# A nanobody against nicotinate-nucleotide adenylyltransferase

Our target is nicotinate-nucleotide adenylyltransferase, an enzyme of NAD biosynthesis, from an Acholeplasmataceae bacterium. The site combines largely hydrophobic strands with helices and loops bearing aromatic, polar and charged side chains.

Here is the target: MIVVFGGTFNPPTKAHKEIAEKIKSLFKPTKIIVLPTGDSYTWKKDFVDFSLRQEMLKLVFKEKIYQVSSLENKENYEGTYQSLLQIKELYQEDVYFLLGADNLLYINKWVDYEKIIKEFKLIVVKRDNILIEKYINNNFPSQKDNFTIVNCNLPLSSSHFRSNPKTEADLLDKKVYEYILKHNLYGVNNDV

And here is our starting nanobody: EVQLQASGGGFVQPGGSLRLSCAASGYGADLLTIGWFRQAPGKEREFVSAISGAGSPYTYYADSVKGRFTISRDNSKNTVYLQMNSLRAEDTATYYCAPDPDSSFGDPRMEDDYWGQGTQVTVSS

Predicted complex (target, then binder):
């Protein structure tokens, strides 16, 4: 089976790698597709270009089980359902979608969310005290067998790094932080 | 389902202050990362500030508002606040509060109704 690990990865963090390693251990997939969002997201002004995010992801996800994909870096991004469908057709394997419990609380605002839940298996990462089991049972009772919950208490995020890039270097892989310094990203080289 | 309602906009002189409120309701609303976004006429919607939920909240800001705006959260009222100080003409916009889609799982295309009505902030001499 293939696991799709979507996100902005702006930048990739140790928490992203730790989640992926836990999924590798628990599910033993044939492939984990790391699927960064493309440059078409206009509301994220702090969004580093796709090519730079892709380079940083390749520094973190080096093992052969990981594949960093450019599938969502296109002008007419059609949403997660279409990405999952294209991956399923390309690899001819069962496709599991990895998402956070907090994202599930808003999934009804996602394009084609009903098709995602109906047609794909979902791995839900429970990072906080979200009552996600109850939420699934109340809102998706006929698809509850499509959800698998994984406990991963890693509350750190890319936005935390971007808020304090000089003081939060430990959130990142050393090679990613060196890449950020070299390319002067996220204001990391600005004076205090 | 989670519901977010922005309020507190108004007219203010340059250098003035306003406080915006984002009232949250629904299962897990206090655990969500909530962001402020703004859109001026003829411009694209842009990120302003966000605050994470859970026991160790973190804040972050767009460069254009750092040092002038402060985001905060009162979980007893299920409300996120944006304190806007030293306002400038370029801060004039409709302000929206929404869940911040900057998670590891990426946000697919959203419908226009996701943002709600927003609240107007006008900075004019």
């Amino acid at each position: 089976m293939i696991v799709v690990f979507g996100g902005t990865f702006n930048p990739p963090t140790k928490a992203h790698k730790e989640i992926a390693e836990k999924i590798k251990s628990l599910f033993k997939p044939t492939k984990i597709i790391v699927l960064p969002t493309g440059d078409s997201y206009t509301w994220k002004k702090d969004f580093v270009d796709f090519s730079l995010r892709q380079e940083m992801l390749k520094l973190v996800f080096k093992e052969k089980i990981y594949q960093v994909s450019s599938l969502e870096n296109k002008e007419n991004y059609e949403g997660t359902y279409q990405s999952l469908l294209q991956i399923k057709e390309l690899y001819q394997e069962d496709v599991y979608f990895l998402l956070g419990a907090d994202n599930l609380l808003y999934i009804n605002k996602w394009v084609d969310y009903e098709k995602i839940i109906k047609e794909f298996k979902l791995i839900v990462v429970k990072r906080d005290n979200i009552l996600i089991e109850k939420y699934i049972n109340n809102n998706f009772p006929s698809q509850k067998d499509n959800f698998t919950i994984v406990n991963c208490n890693l509350p750190l995020s890319s936005s935390h790094f971007r808020s304090n890039p000089k003081t939060e270097a430990d959130l990142l892989d050393k090679k990613v932080y060196e890449y950020i310094l070299k390319h002067n990203l996220y204001g990391v080289n600005n004076d205090v | 389902e989670v519901q977010l309602q922005a309020s507190g906009g108004g007219f203010v002189q340059p250098g003035g202050s306003l406080r915006l409120s984002c009232a949250a309701s629904g299962y897990g609303a206090d655990l969500l990362t909530i962001g402020w976004f703004r859109q001026a006429p003829g411009k694209e919607r842009e990120f302003v500030s966000a605050i994470s939920g859970a026991g160790s909240p973190y804040t972050y800001y767009a460069d254009s508002v750092k040092g002038r705006f402060t985001i905060s959260r009162d979980n007893s009222k299920n409300t996120v606040y944006l304190q806007m100080n030293s306002l400038r003409a370029e801060d004039t916009a409709t302000y929206y509060c929404a869940p911040d889609p900057d998670s590891s799982f990426g946000d697919p295309r959203m419908e226009d109704d996701y943002w709600g009505q927003g609240t107007q902030v006008t900075v004019s001499s």

Numbering runs sequentially along each chain, without an antibody scheme. The structures are computed rather than measured, so take every effect on binding as a prediction. Each candidate is made from the best design so far, which we call the reference.

## CDR contacts with the target's helices

We begin with L to R at position 32, P to I at 99 and Y to D at 114. In CDR1, L32 rests on target L105; in CDR3, P99 and Y114 meet target Y106, and Y114 also meets target K109. The predicted consequence is weakened binding. No reliable pose emerges, so we can only suspect that these largely nonpolar contacts are disrupted.

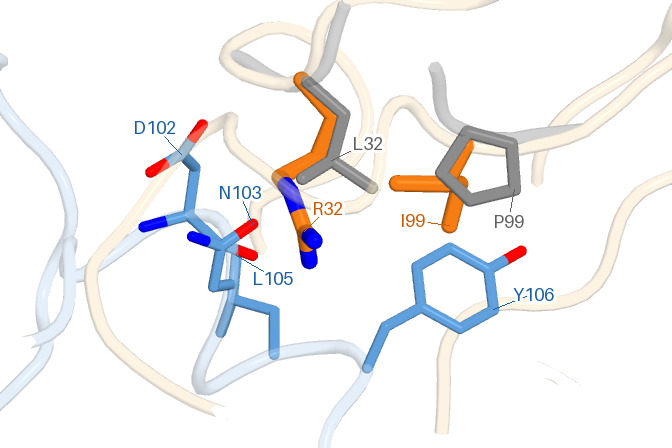
L to R at 32 and P to I at 99 are overlaid on the earlier pose, with old side chains gray, new ones orange, and target D102, N103, L105 and Y106 blue. Dashes in these pictures mark polar contacts in a single prediction; the discussion ignores those that don't recur across predictions.

Next comes T to Q at position 59, where CDR2 grazes target S163. With this substitution, predicted affinity holds steady. The pose shifts, trading contacts elsewhere, and the glutamine finds no lasting partner, so this side chain probably contributes little.

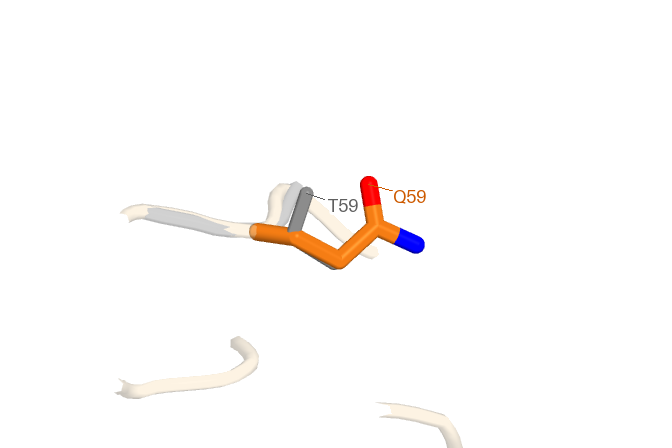
T to Q at 59, with the old binder overlaid on the new pose and no target residue close enough to draw.

Now take Y to F at position 58 and S to T at 104. Binder Y58 lies against target H160, while S104 brushes target F5, G6, G7, F9 and H16. Carrying both, the binder is expected to bind like the reference. F58 moves to target N153 and T104 to target N103, apparently an even exchange.

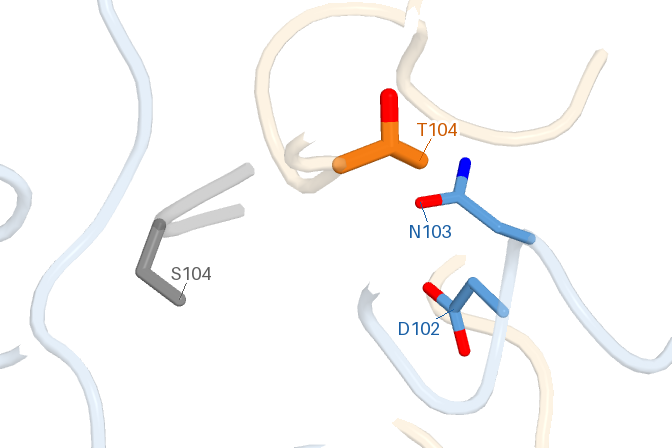
S to T at 104 near target D102 and N103, with the old binder overlaid on the new pose.

## CDR3 and the hydrophobic strands

This candidate combines D to H at position 102, F to I at 105 and Y to W at 114. Binder D102 forms a salt bridge with target R162, F105 sits on target F5, L99 and G100, and Y114 touches target Y106 and K109. Our model suggests that recognition is essentially unaffected.

H102 trades the bridge for contacts with target S157 and S159, and W114 keeps the tyrosine's partners. I105 adds target I19, L98 and V125, and its backbone hydrogen-bonds to target G100 and N103. Gains and losses may cancel.

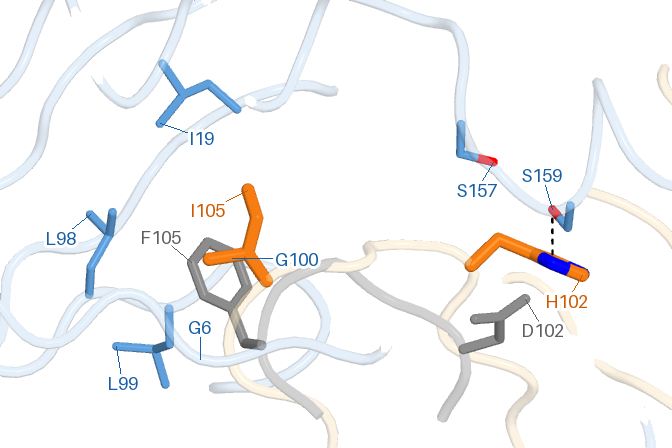
F to I at 105 and D to H at 102, among target I19, L98, L99, G100, S157 and S159.

Consider S to I at position 103, a serine in light contact with target G7, T8, D102 and N103. The modelled interface is plausibly as stable as before. I103 bonds to target R127 through its backbone, so the larger side chain seems to add little.

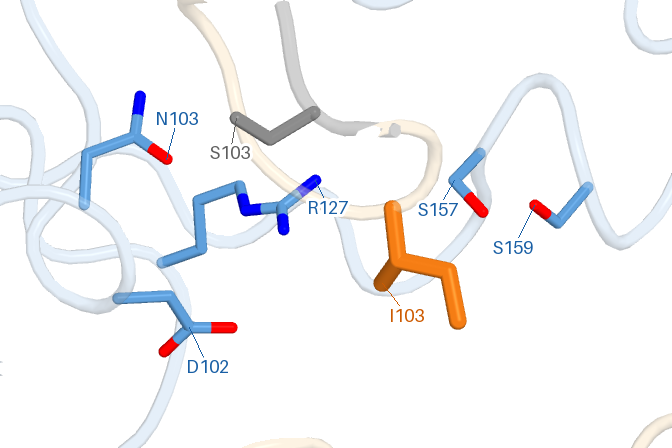
S to I at 103, with target D102, N103, R127, S157 and S159.

What about F to S at position 105, removing the ring that meets target F5, L99 and G100? The predicted consequence is preserved binding. The pose shifts and serine settles against target G6. The contacts don't explain why losing so much hydrophobic surface costs so little.

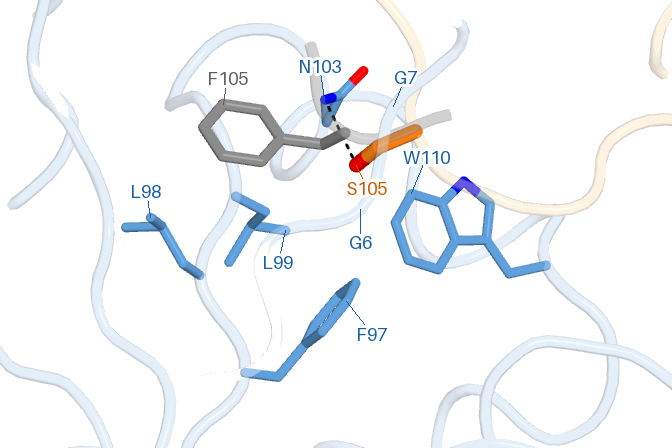
F to S at 105, near target G6, G7, L98, L99 and W110.

We now pair L to Y at position 32 with F to L at 105, changing the residues on target L105 and on target F5, L99 and G100, respectively. Through these substitutions, computed affinity falls. The pose is uncertain, but since position 105 tolerates other side chains, the bulkier residue at 32 is the likelier cause.

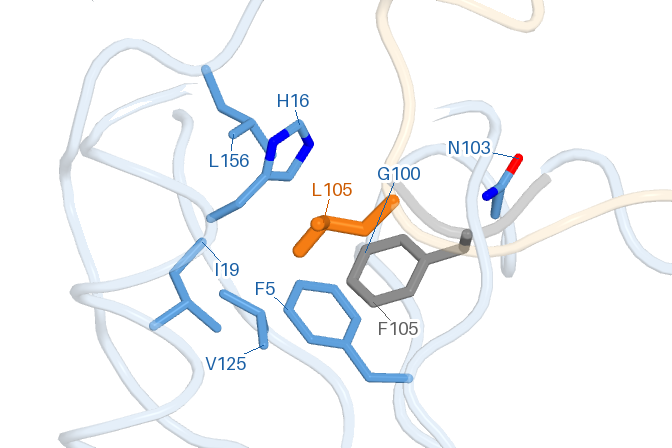
F to L at 105, with target F5, H16, I19, G100 and V125.

Then comes F to Y at position 105 alone, adding a hydroxyl to the ring on target F5, L99 and G100. Carrying it, the binder is predicted to match the reference. Tyrosine lies against target F5, I19 and V125, presumably offering comparable hydrophobic contact.

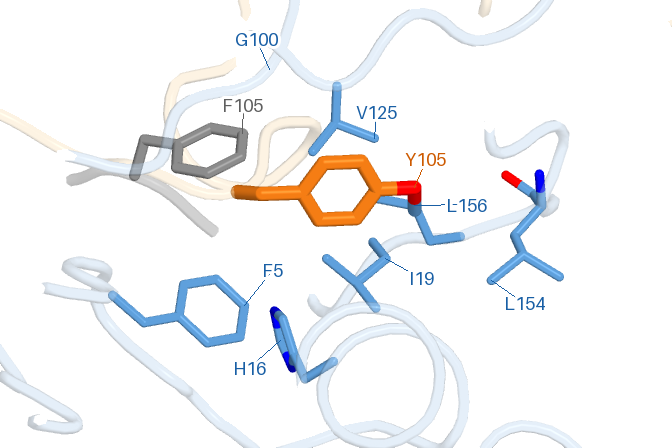
F to Y at 105, with target F5, H16, I19, V125 and L156.

## The tyrosines of CDR1 and CDR3

In CDR1, Y to N at position 27 removes a ring that leans on target Y135. Our model suggests little effect on recognition. That aromatic contact may be dispensable, although we cannot place the asparagine reliably.

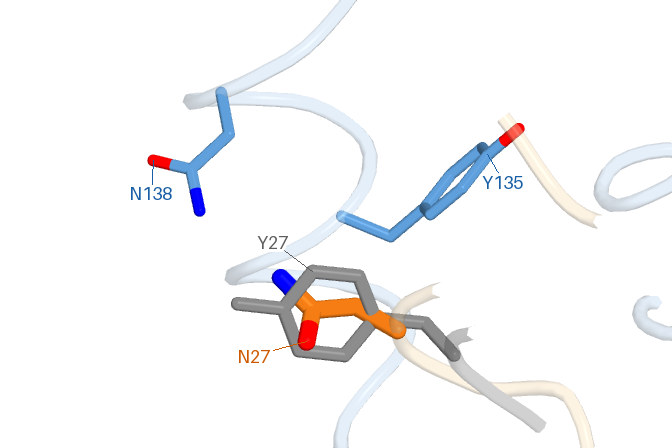
Y to N at 27, beside target Y135 and N138.

Y to D at position 114 now appears alone, replacing the ring against target Y106 and K109. The computed interface is plausibly as stable as before, again with an uncertain pose. This points toward positions 32 and 99, or the combination, to explain our first candidate. The starting design remains the reference.

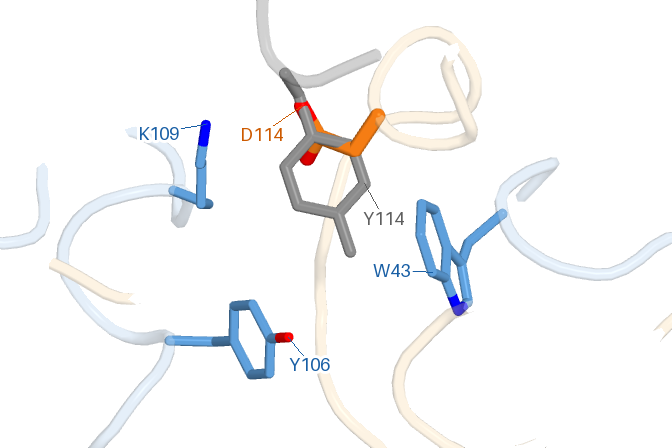
Y to D at 114, beside target W43, Y106 and K109.

## Around target H16, R127 and L105

Take A to H at position 54 with S to D at 104. Binder A54 has no regular partner, and S104 only skims target H16 and the stretch around G7. The predicted consequence is greatly strengthened binding, and this candidate becomes the reference.

Binder D104 makes a salt bridge with target R127 and hydrogen-bonds to the backbone of target S158, while its own backbone bonds to target H16. Elsewhere, binder V2 gains a backbone bond with target L105. A carboxylate suits a place offering positive charge and backbone amides. Since H54 still lacks a partner, aspartate is the likelier contributor, though it is not tested alone.

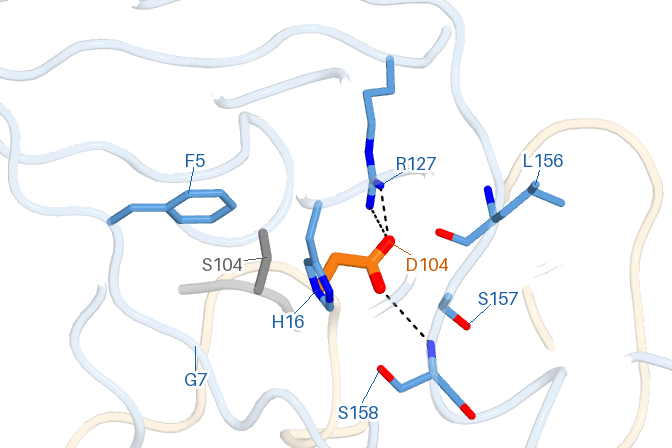
S to D at 104, among target H16, R127, L156, S157 and S158.

Next we have G to T at position 28, L to I at 32 and Y to I at 114. In our new reference, G28 grazes target L105, L32 contacts target D102, L105 and Y106, and Y114 contacts target Y106 and K109. With the binder so modified, predicted affinity falls.

T28 has no stable contact, I32 keeps only target L105, and I114 keeps only target K109. Binder V2 also loses its hold on target L105. Looser packing along this helix may be responsible.

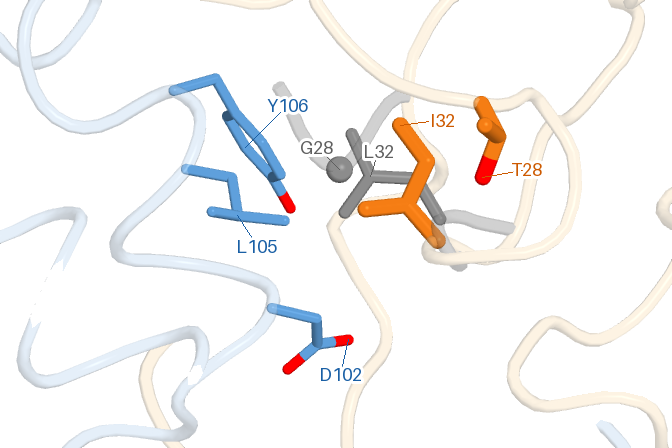
L to I at 32 and G to T at 28, near target D102, L105 and Y106.

Now consider H to Y at position 54 and D to N at 104. The histidine has no steady partner; the aspartate engages target H16, R127, S157 and S158. Carrying these substitutions, the binder is predicted to bind far worse than the reference.

Y54 gains contacts with target D128 and N153, but N104 touches only target N103. Asparagine is nearly aspartate's shape without its charge, so charge at 104 probably matters, although position 54 could share the blame.

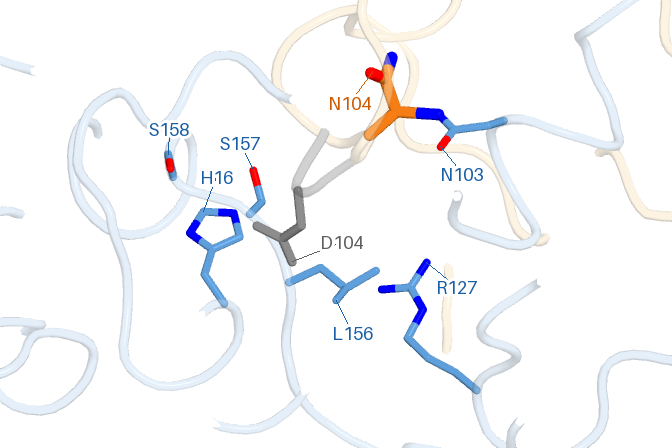
D to N at 104, with target H16, N103, R127, S157 and S158.

Back in CDR1, L to Y at position 31 changes a residue touching target I130. Our model suggests that this enhances recognition, and we carry it forward. Tyrosine spans target D128, N129 and I130, while the backbone of binder R109 gains a bond to target Y41. A broad ring with a polar tip probably suits this partly polar loop better than leucine.

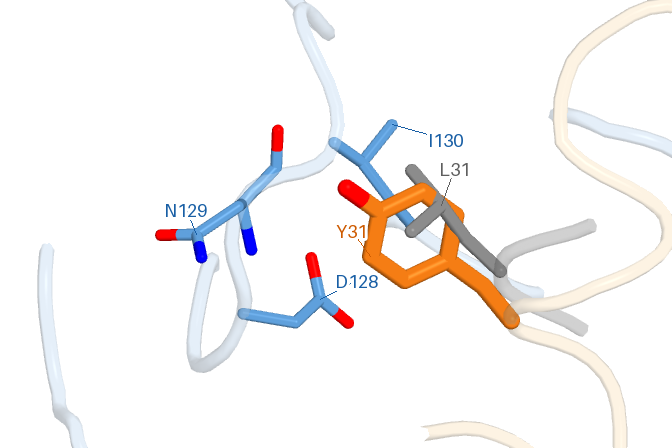
L to Y at 31, beside target D128, N129 and I130.

## CDR3 near target Y41 and W110

D to Q at position 107 alters a residue that only just reaches target T37 and Y41. The modelled interface is plausibly as stable as before, and the reference stays. Glutamine meets target T8 while binder R109 loses its packing against target Y41, perhaps a balanced trade.

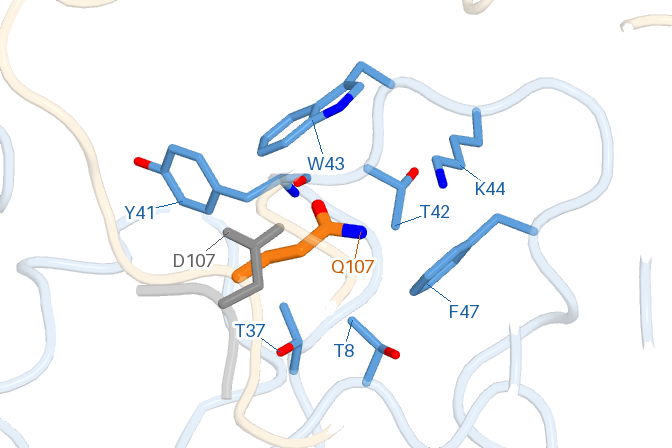
D to Q at 107, near target T8, T37, Y41 and W43.

Another candidate combines D to N at position 107, P to I at 108 and M to R at 110. D107 brushes target T37 and Y41, the backbones of P108 and M110 bond to target Y41, and M110 lies against target Y106 and W110. The predicted consequence is weakened binding.

N107 contacts target T37 and hydrogen-bonds to target E72, and I108 keeps its backbone bond. R110, however, merely grazes target V111, and binder G106 and E111 lose backbone bonds. Replacing methionine with a charged residue beside those aromatic rings may be costly, as may losing proline's rigidity.

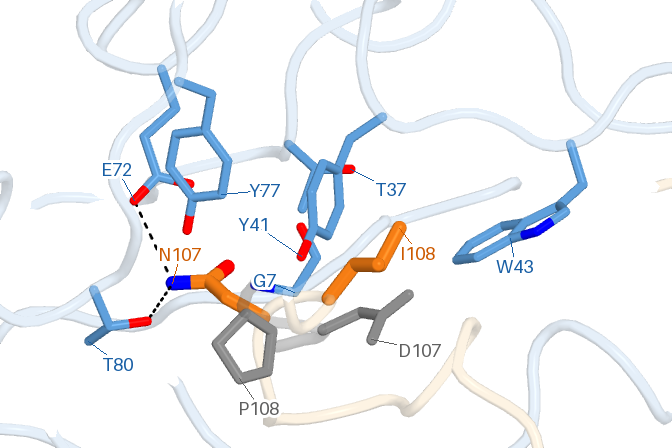
D to N at 107 and P to I at 108, with target T37, Y41, W43, E72 and Y77.

Now take G to A at position 106, D to H at 107 and E to R at 111. G106 shares a backbone bond with target G6, D107 skims target T37 and Y41, and E111 touches target V111 and bonds backbone to backbone with target K109. Through these substitutions, predicted affinity rises, giving a new reference.

A106 gives up its bond and rests on target W110. H107 fits against target G7, T8, T37 and Y41, its backbone bonding to target Y77. R111 keeps the earlier contacts, adds packing against target K109 and W110, and bonds to the backbone of target N108. Fuller packing and less negative charge may both help, but we cannot credit any single substitution.

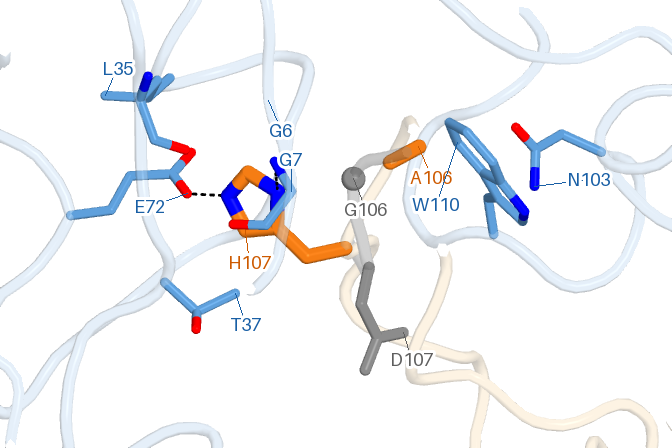
D to H at 107 and G to A at 106, among target G6, G7, T37, E72 and W110.

## The whole interface

That candidate is our best overall, predicted to bind far better than the start, with a confidently modelled interface. It carries L to Y at 31, A to H at 54, S to D at 104, G to A at 106, D to H at 107 and E to R at 111.

Here is its sequence: EVQLQASGGGFVQPGGSLRLSCAASGYGADYLTIGWFRQAPGKEREFVSAISGHGSPYTYYADSVKGRFTISRDNSKNTVYLQMNSLRAEDTATYYCAPDPDSDFAHPRMRDDYWGQGTQVTVSS

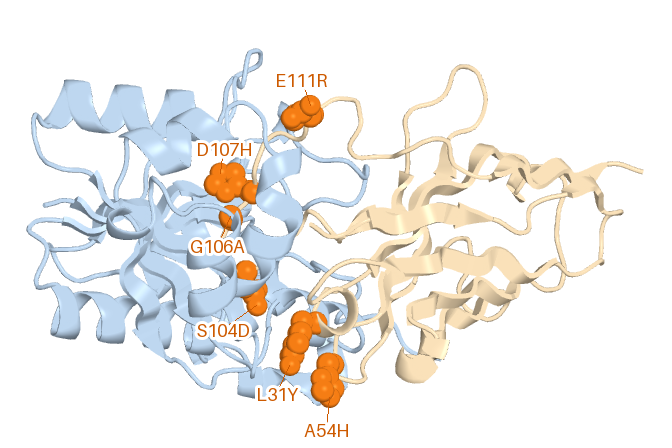
The final complex, with the target pale blue, the binder pale orange and the substituted side chains as orange spheres.

So what does this target want? The predictions favor an interface carried mainly by CDR3, with the strongest case for aspartate at 104. In the final model it hydrogen-bonds to target H16, S157 and S158; the earlier bridge to target R127 is absent, so those bonds may matter more. Binder D102 keeps its bridge to target R162 and F105 covers the hydrophobic strands, though both positions tolerate change.

The predictions also favor tyrosine at binder position 31 and, as a set, a small alanine at 106, a histidine ring at 107 and a long arginine at 111. They favor keeping leucine at 32, prolines at 99 and 108, and methionine at 110, with the caution that these were only ever changed alongside other residues. On this evidence, avoid neutralizing position 104 or stripping away the nonpolar packing around target L105, Y106 and W110.